Side-chain changes in a minibinder against a TetR family regulator

The target was a TetR family transcriptional regulator from Actinomycetes.

Target sequence: MARDPAATRDRLVDAFAEIVVATGARSATLEAVATSAGVSKGGLLYHFGSKDALVEGLLDRVRRLAAEDREQMRAAPEGPAAYYVRTSATEAQVSGEDVDPLSRVIIATMRLAQAGDARTVAVYTEVNDAWRRLIEEQVGGDRVLARLIQCIGDGLWASSSMGVPVTDLDDVVARVQRLVASSRPAGETG

Starting binder sequence: MSPESSSAALRAMPFAPLFNAYFDFKDALREAKETGDPSELEKVLESLSPMERAFIANMVRRES

Structure prediction before any mutation:
């Protein structure tokens, strides 16, 4: 089976993310990443010539994850708005030993933002805006309604993350779906 | 293997400041264990807002 250079780069980025999540950006030296990934420093440098290049690789991986999520959101049978609200209330495994590698990439990005890396803030803005634009398309260009729906999802995330039960999720989603339906032109059916 | 799991993690990105507080707590806890000096941990704990405290408590509960 032929080696895929993109898969190798993803493994190196995953190792970088693991170290950033566990011990912070300062501990994630090129030497530490190479050791963790089981490659020589020269092997790592072939793919990423600097720590800045590793950060760019991490952000590219986040952008690809966000694009996949955006496609799931666009294709959702319940519609993008409902999908966003429901997935905002779903508890993610973002701590502990069971955190999957893809979630770890996202968490590392947030920790890099703490260290003052402006590139991570730009990626967050880009992703958040893209979510709102999908909802806006669904609601016929109603920017205010799209923002309100995004706020509903964000509020549910906050409640869940604080350990406060979200016991009425299905009712909230049903109301969001009614708001979406009422925003469409009268002649548009099914 | 669930797309919903990675989607849920992405939804956390607007809340990076809560994770910043969590990372400050974890770093201070590690330092206290390594040095035997809890002073930085005590400072972090005193600075937490009610929201940050609830978030960190929930994260710690899930780790154990």
């Amino acid at each position: 089976m032929a080696r895929d250079p993109a898969a190798t780069r993803d493994r190196l980025v995953d190792a970088f993310a693991e170290i950033v999540v566990a011990t912070g950006a300062r501990s994630a030296t090129l030497e530490a990443v190479a050791t963790s990934a089981g490659v020589s420093k020269g092997g790592l440098l072939y793919h990423f010539g600097s720590k800045d290049a590793l950060v760019e690789g991490l952000l590219d991986r986040v952008r690809r994850l966000a694009a996949e999520d955006r496609e799931q959101m666009r294709a959702a049978p319940e519609g993008p708005a409902a999908y966003y609200v429901r997935t905002s209330a779903t508890e993610a495994q973002v701590s502990g030993e069971d955190v999957d590698p893809l979630s770890r990439v996202i968490i590392a990005t947030m920790r890099l933002a703490q260290a003052g890396d402006a590139r991570t803030v730009a990626v967050y803005t880009e992703v958040n805006d893209a979510w709102r634009r999908l909802i806006e398309e669904q609601v016929g260009g109603d920017r205010v309604l799209a923002r309100l729906i995004q706020c509903i999802g964000d509020g549910l995330w906050a409640s869940s993350s604080m350990g406060v039960p979200v016991t009425d999720l299905d009712d909230v989603v049903a109301r969001v779906q009614r708001l979406v339906a009422s925003s469409r032109p009268a002649g548009e059916t099914g | 293997m669930s797309p919903e799991s990675s989607s849920a993690a992405l939804r956390a990105m607007p809340f990076a400041p809560l994770f910043n507080a969590y990372f400050d707590f974890k770093d201070a806890l590690r330092e206290a264990k390594e040095t035997g000096d809890p002073s930085e941990l005590e400072k972090v704990l005193e600075s937490l807002s009610p929201m940050e405290r609830a978030f960190i408590a929930n994260m710690v509960r899930r780790e154990s």

All complexes were modeled, so the structures and binding outcomes are predictions rather than measurements.

The first candidate carried the binder changes L18M, F23M and E63K, and it ranked worse than the starting design, which remained the baseline. Residue 18 shifted from target W157 to M162, and residue 23 exchanged target I107 for V21 while staying against R111. A new salt bridge from K63 to target E97 apparently did not offset the altered hydrophobic packing.

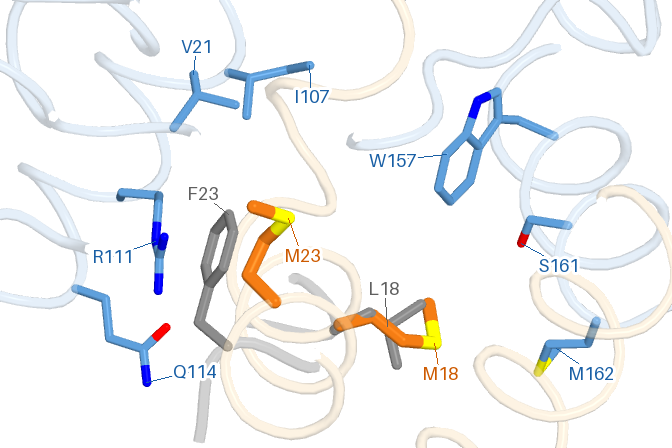
F23M and L18M near target I107, R111, W157 and M162, with old side chains gray, new ones orange and target residues blue. In every panel, a dashed line is a polar contact in that particular model; the description keeps to bonds found in a majority of the models.

N20F was predicted to boost binding and became the baseline. The asparagine had rested against target Q114 and hydrogen-bonded to it through the binder backbone. Phenylalanine preserved both interactions and also reached target A113, suggesting that the ring usefully covered more nonpolar surface.

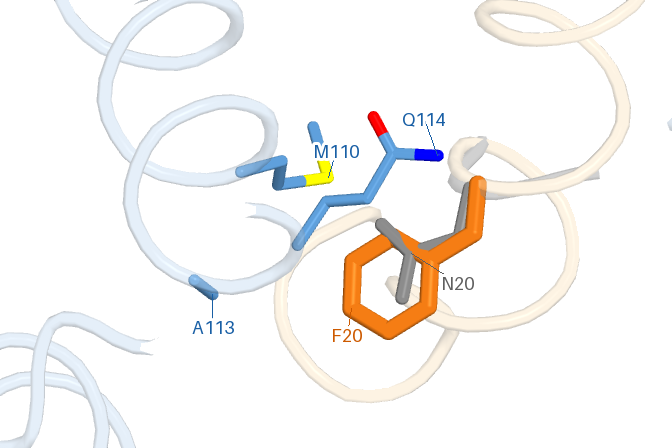
N20F beside target M110, A113 and Q114.

Together, R11K, M13Y and F19L scored far below the baseline. R11 had formed a salt bridge with target D69 and a hydrogen bond with T87 while lying against Y84, S88 and W131, whereas lysine held no stable contact. Y13 traded target V62 and V123 for M110, and L19 no longer reached target W157. Losing the arginine network was a plausible main cause, although it was not isolated.

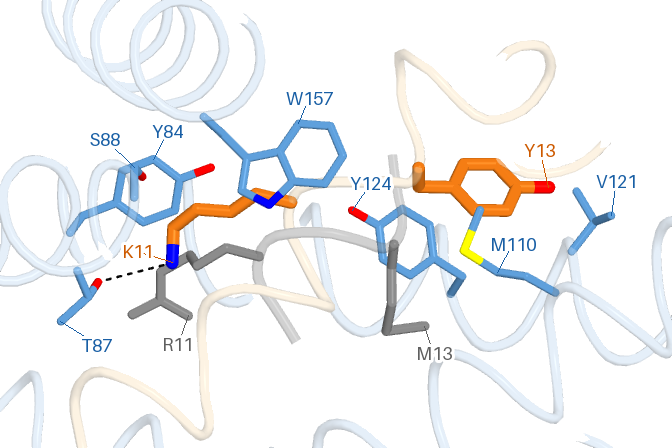
R11K and M13Y among target Y84, T87, S88, M110 and Y124.

The combination of S7A, P14K and F20Y ranked better and was carried forward. Proline had only grazed target N128, but K14 formed a salt bridge with target D154, hydrogen-bonded to Y84 and N128, and lay along Y124 and W131. Such a site suits lysine, whose hydrocarbon stem can rest on rings while its charged tip meets polar partners. A7 gave up a hydrogen bond to target D69 for contact with T87, and Y20 kept the contacts of phenylalanine. K14 seemed the likeliest contributor, though the three effects could not be separated.

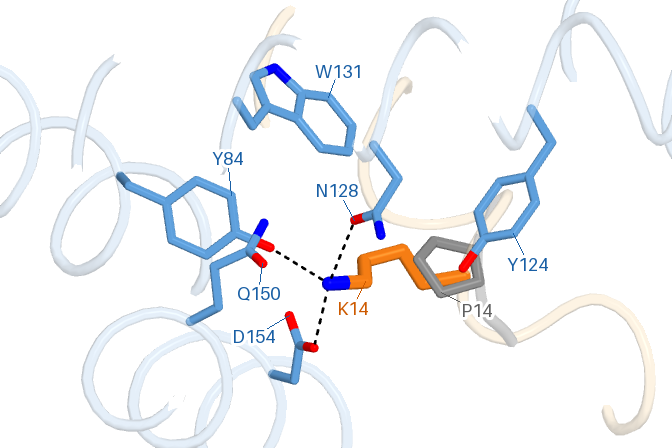
P14K surrounded by target Y84, Y124, N128, W131 and D154.

A7R was computed to be unfavorable and was not retained. Where alanine had touched only target T87, arginine added salt bridges to D69 and E91 and hydrogen bonds to Q72 and Y83. However, binder E4 lost its salt bridge to target R86, and binder A8 left target T90 and A92. The larger side chain may have gained its partners by unseating the start of the helix.

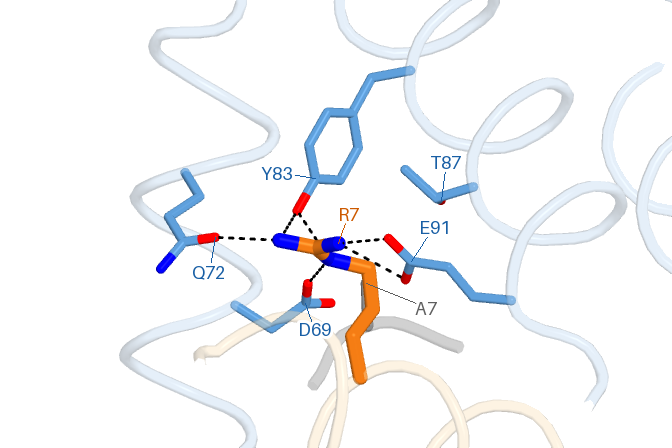
A7R with target D69, Q72, Y83, T87 and E91.

A candidate with E4I, L10V and K14P ranked far worse than the baseline. Restoring proline removed the polar bonds to target Y84, N128 and D154, leaving contact with Y124. The shorter V10 retained target W131 but lost A66, D69 and I106, and I4 could not replace the salt bridge to target R86. Any of these losses could have contributed.

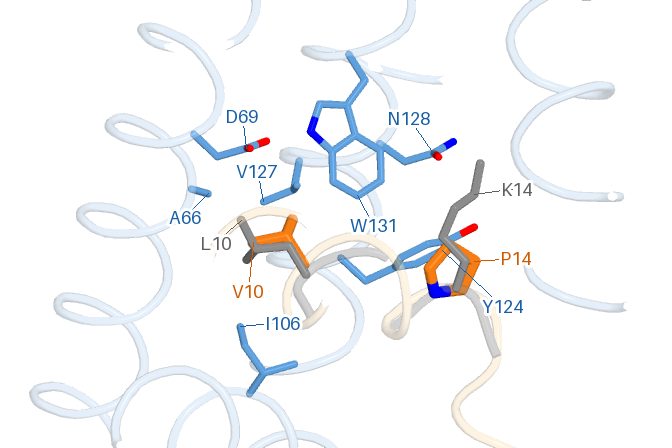
K14P and L10V near target A66, I106, Y124, N128 and W131.

M59Q, in the binder's third helix, was predicted to be harmless but offered no clear gain, so methionine stayed. Glutamine replaced packing against target S95 with hydrogen bonds to S95 and the backbone of S161. These bonds may only have repaid the cost of removing water from the amide.

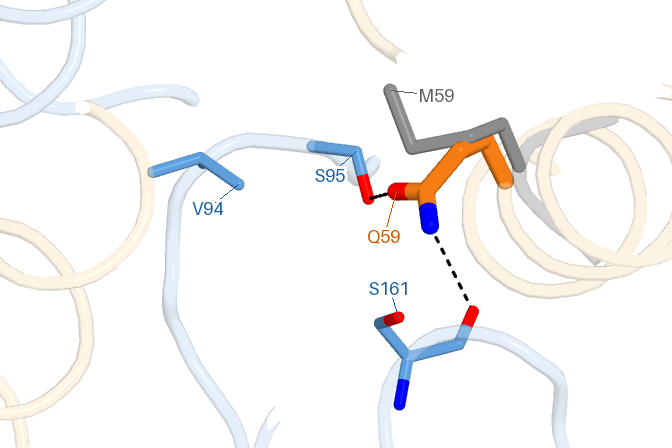
M59Q beside target V94, S95 and S161.

S6R, Y20F and D24N together scored above the baseline and replaced it. Serine had lacked a stable partner, while the longer R6 reached target L102. F20 kept the same contacts with target A113 and Q114, suggesting that the tyrosine hydroxyl was dispensable, and N24 maintained the hydrogen bond to Q114 without a negative charge. Binder E4 also gained contact with target T87, but these modest differences did not reveal which change mattered.

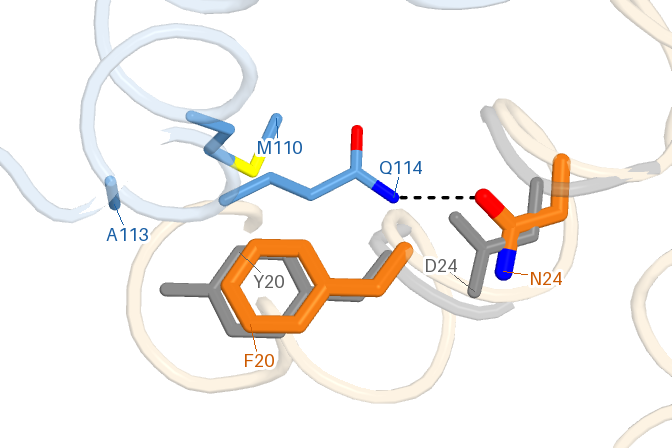
Y20F and D24N with target M110, A113 and Q114.

A7V was predicted to diminish binding, and alanine was kept. Despite its greater size, valine only brushed target D69, Y83 and T87, while binder E4 lost target T87 and T90 and binder A8 lost target A92. Like the arginine result, this suggested that a small residue at position 7 lets the helix sit closely.

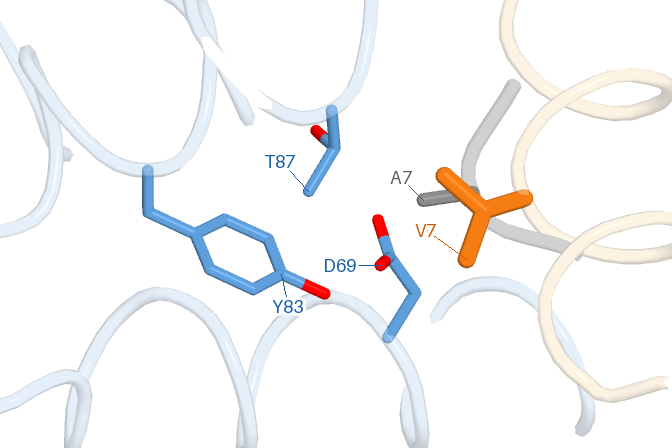
A7V near target D69, Y83 and T87.

The set R11K, D27S and R62G was computed to be strongly unfavorable. Lysine this time preserved most arginine contacts, including hydrogen bonds to target T87 and S88, but lacked the salt bridge to D69. S27 and G62 both left the interface, removing salt bridges to target R111 and E91, respectively. The loss of charge pairing probably mattered, though its cost could not be assigned to one position.

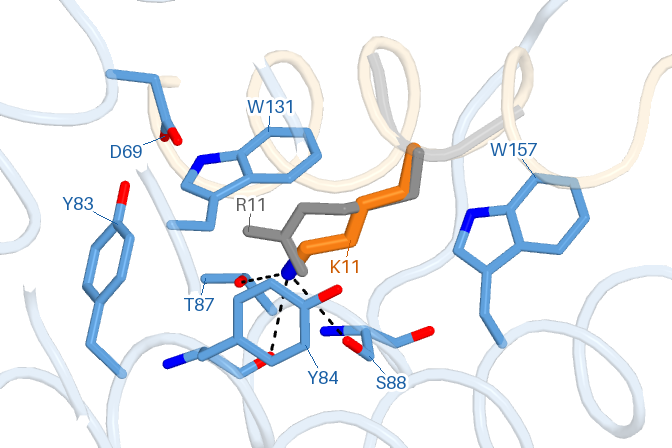
R11K among target D69, Y84, T87, S88, W131 and W157.

With K14M, F15M and F55I, the design scored far below the baseline. K14 had linked target Y84, N128 and D154, F15 had lain against target D154, W157 and A158, and F55 had touched target S161. The candidate could not be placed reliably on the target, so its contacts were unknown. Chemically, methionine could supply neither the charge of lysine nor the flat ring of phenylalanine.

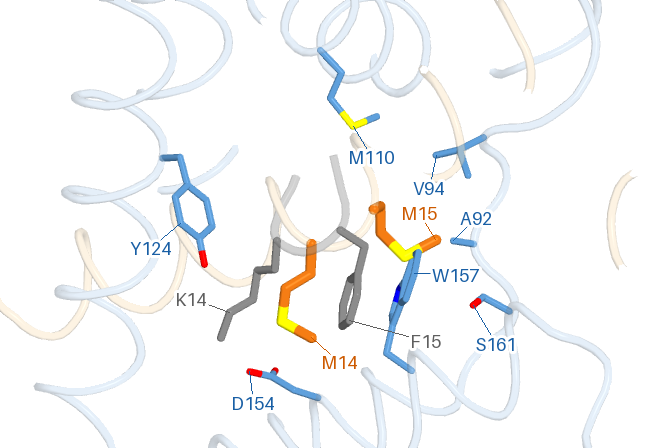
K14M and F15M, laid onto the earlier design's pose, near target Y124, D154 and W157.

Repeated on the newer baseline, M59Q again ranked about level and was not adopted. Methionine had contacted target V94 and S95, whereas glutamine left V94 and hydrogen-bonded to S95 and the S161 backbone. The site therefore appeared to accept either a nonpolar or a neutral polar side chain.

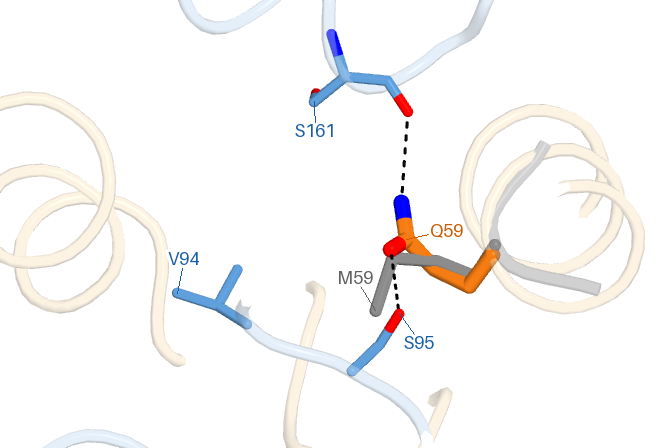
M59Q with target V94, S95 and S161.

R6M, F15Y and E63A were jointly predicted to be harmful. Residue 6 moved from target L102 to L65, and A63 lost the glutamate's hydrogen bond to the backbone of target G96, retaining only a glancing contact with that loop. Y15 kept the ring's partners and added a hydrogen bond to the backbone of target D154. Either the hydroxyl carried a cost of its own, or losses elsewhere may have outweighed it.

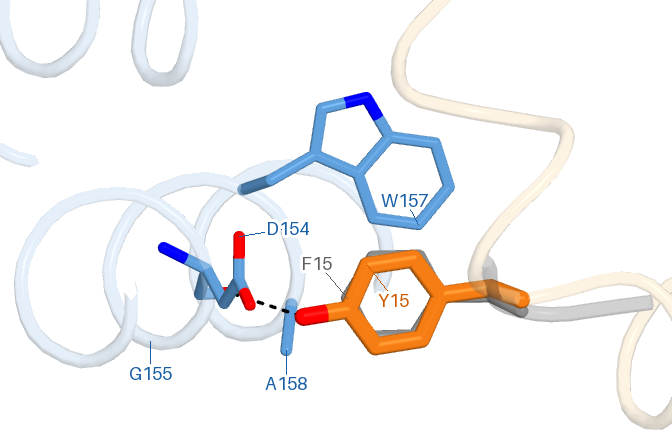
F15Y beside target D154, W157 and A158.

The candidate bearing E4K, F20L and M59R ranked far worse. L20 still touched target Q114 but lost A113 and the backbone hydrogen bond, consistent with a preference for a ring there. K4 kept target T90 but not T87, and R59 exchanged packing against target V94 and S95 for a hydrogen bond to the V94 backbone. Binder A8 also lost its backbone hydrogen bond to target W157, so the damage may have been widely spread.

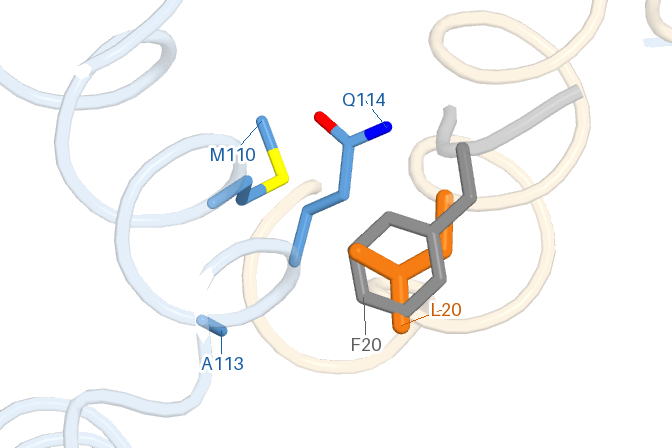
F20L near target M110, A113 and Q114.

On its own, L10Y was predicted to diminish binding greatly. Leucine had fitted among target L65, A66, D69, I106 and W131. Tyrosine left D69, reached L102 and V127, and hydrogen-bonded to the target backbone at V62, L65 and A66. Meanwhile, binder A12 lost target M110 and binder M13 lost target V62. Since valine had also appeared in a much poorer candidate, this largely nonpolar pocket seemed matched to the size of leucine.

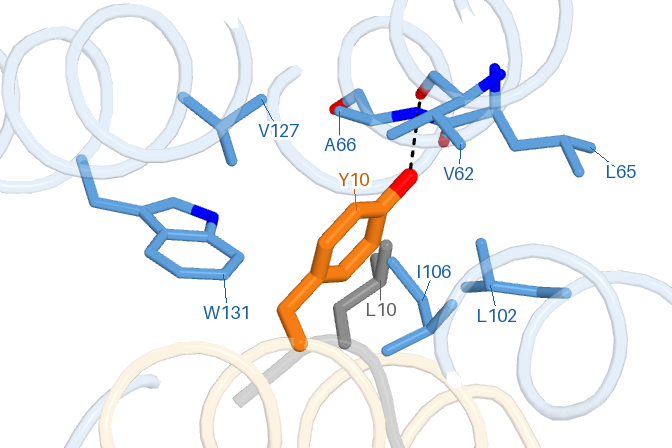
L10Y among target V62, L65, A66, I106 and W131.

The best design overall was the baseline established by the eighth candidate. It differed from the start by S6R, S7A, P14K, N20F and D24N, ranked far better than the starting design, and had a confidently predicted interface.

Final binder sequence: MSPESRAAALRAMKFAPLFFAYFNFKDALREAKETGDPSELEKVLESLSPMERAFIANMVRRES

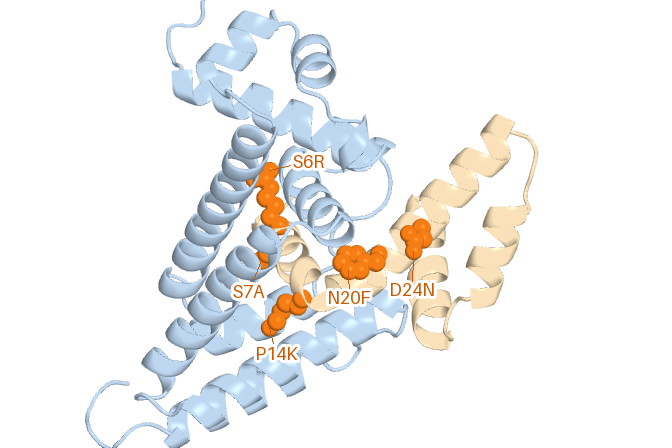
The final complex, with the target pale blue, the binder pale orange and side chains that differ from the start as orange spheres.

Taken together, the predictions favored an interface carried by the binder's first helix, with a small residue at position 7 against target T87, leucine at 10 between target I106 and W131, and an aromatic ring at 20 against target A113 and Q114. Single changes supported each of these preferences. Combined changes pointed less directly to arginine at 11 for target D69, lysine at 14 for target D154 and its aromatic neighbors, and phenylalanines at 15, 19 and 23 across target W157, M110 and I107. They also favored keeping binder D27 and R62 paired with target R111 and E91.

Binder position 59 accepted methionine or glutamine about equally. The predictions argued against larger residues at 7 or 10 and against removing the charge pairs at 11 and 14. Extra hydrogen bonds or salt bridges did not improve predicted binding when they came at the expense of neighboring contacts along the helix.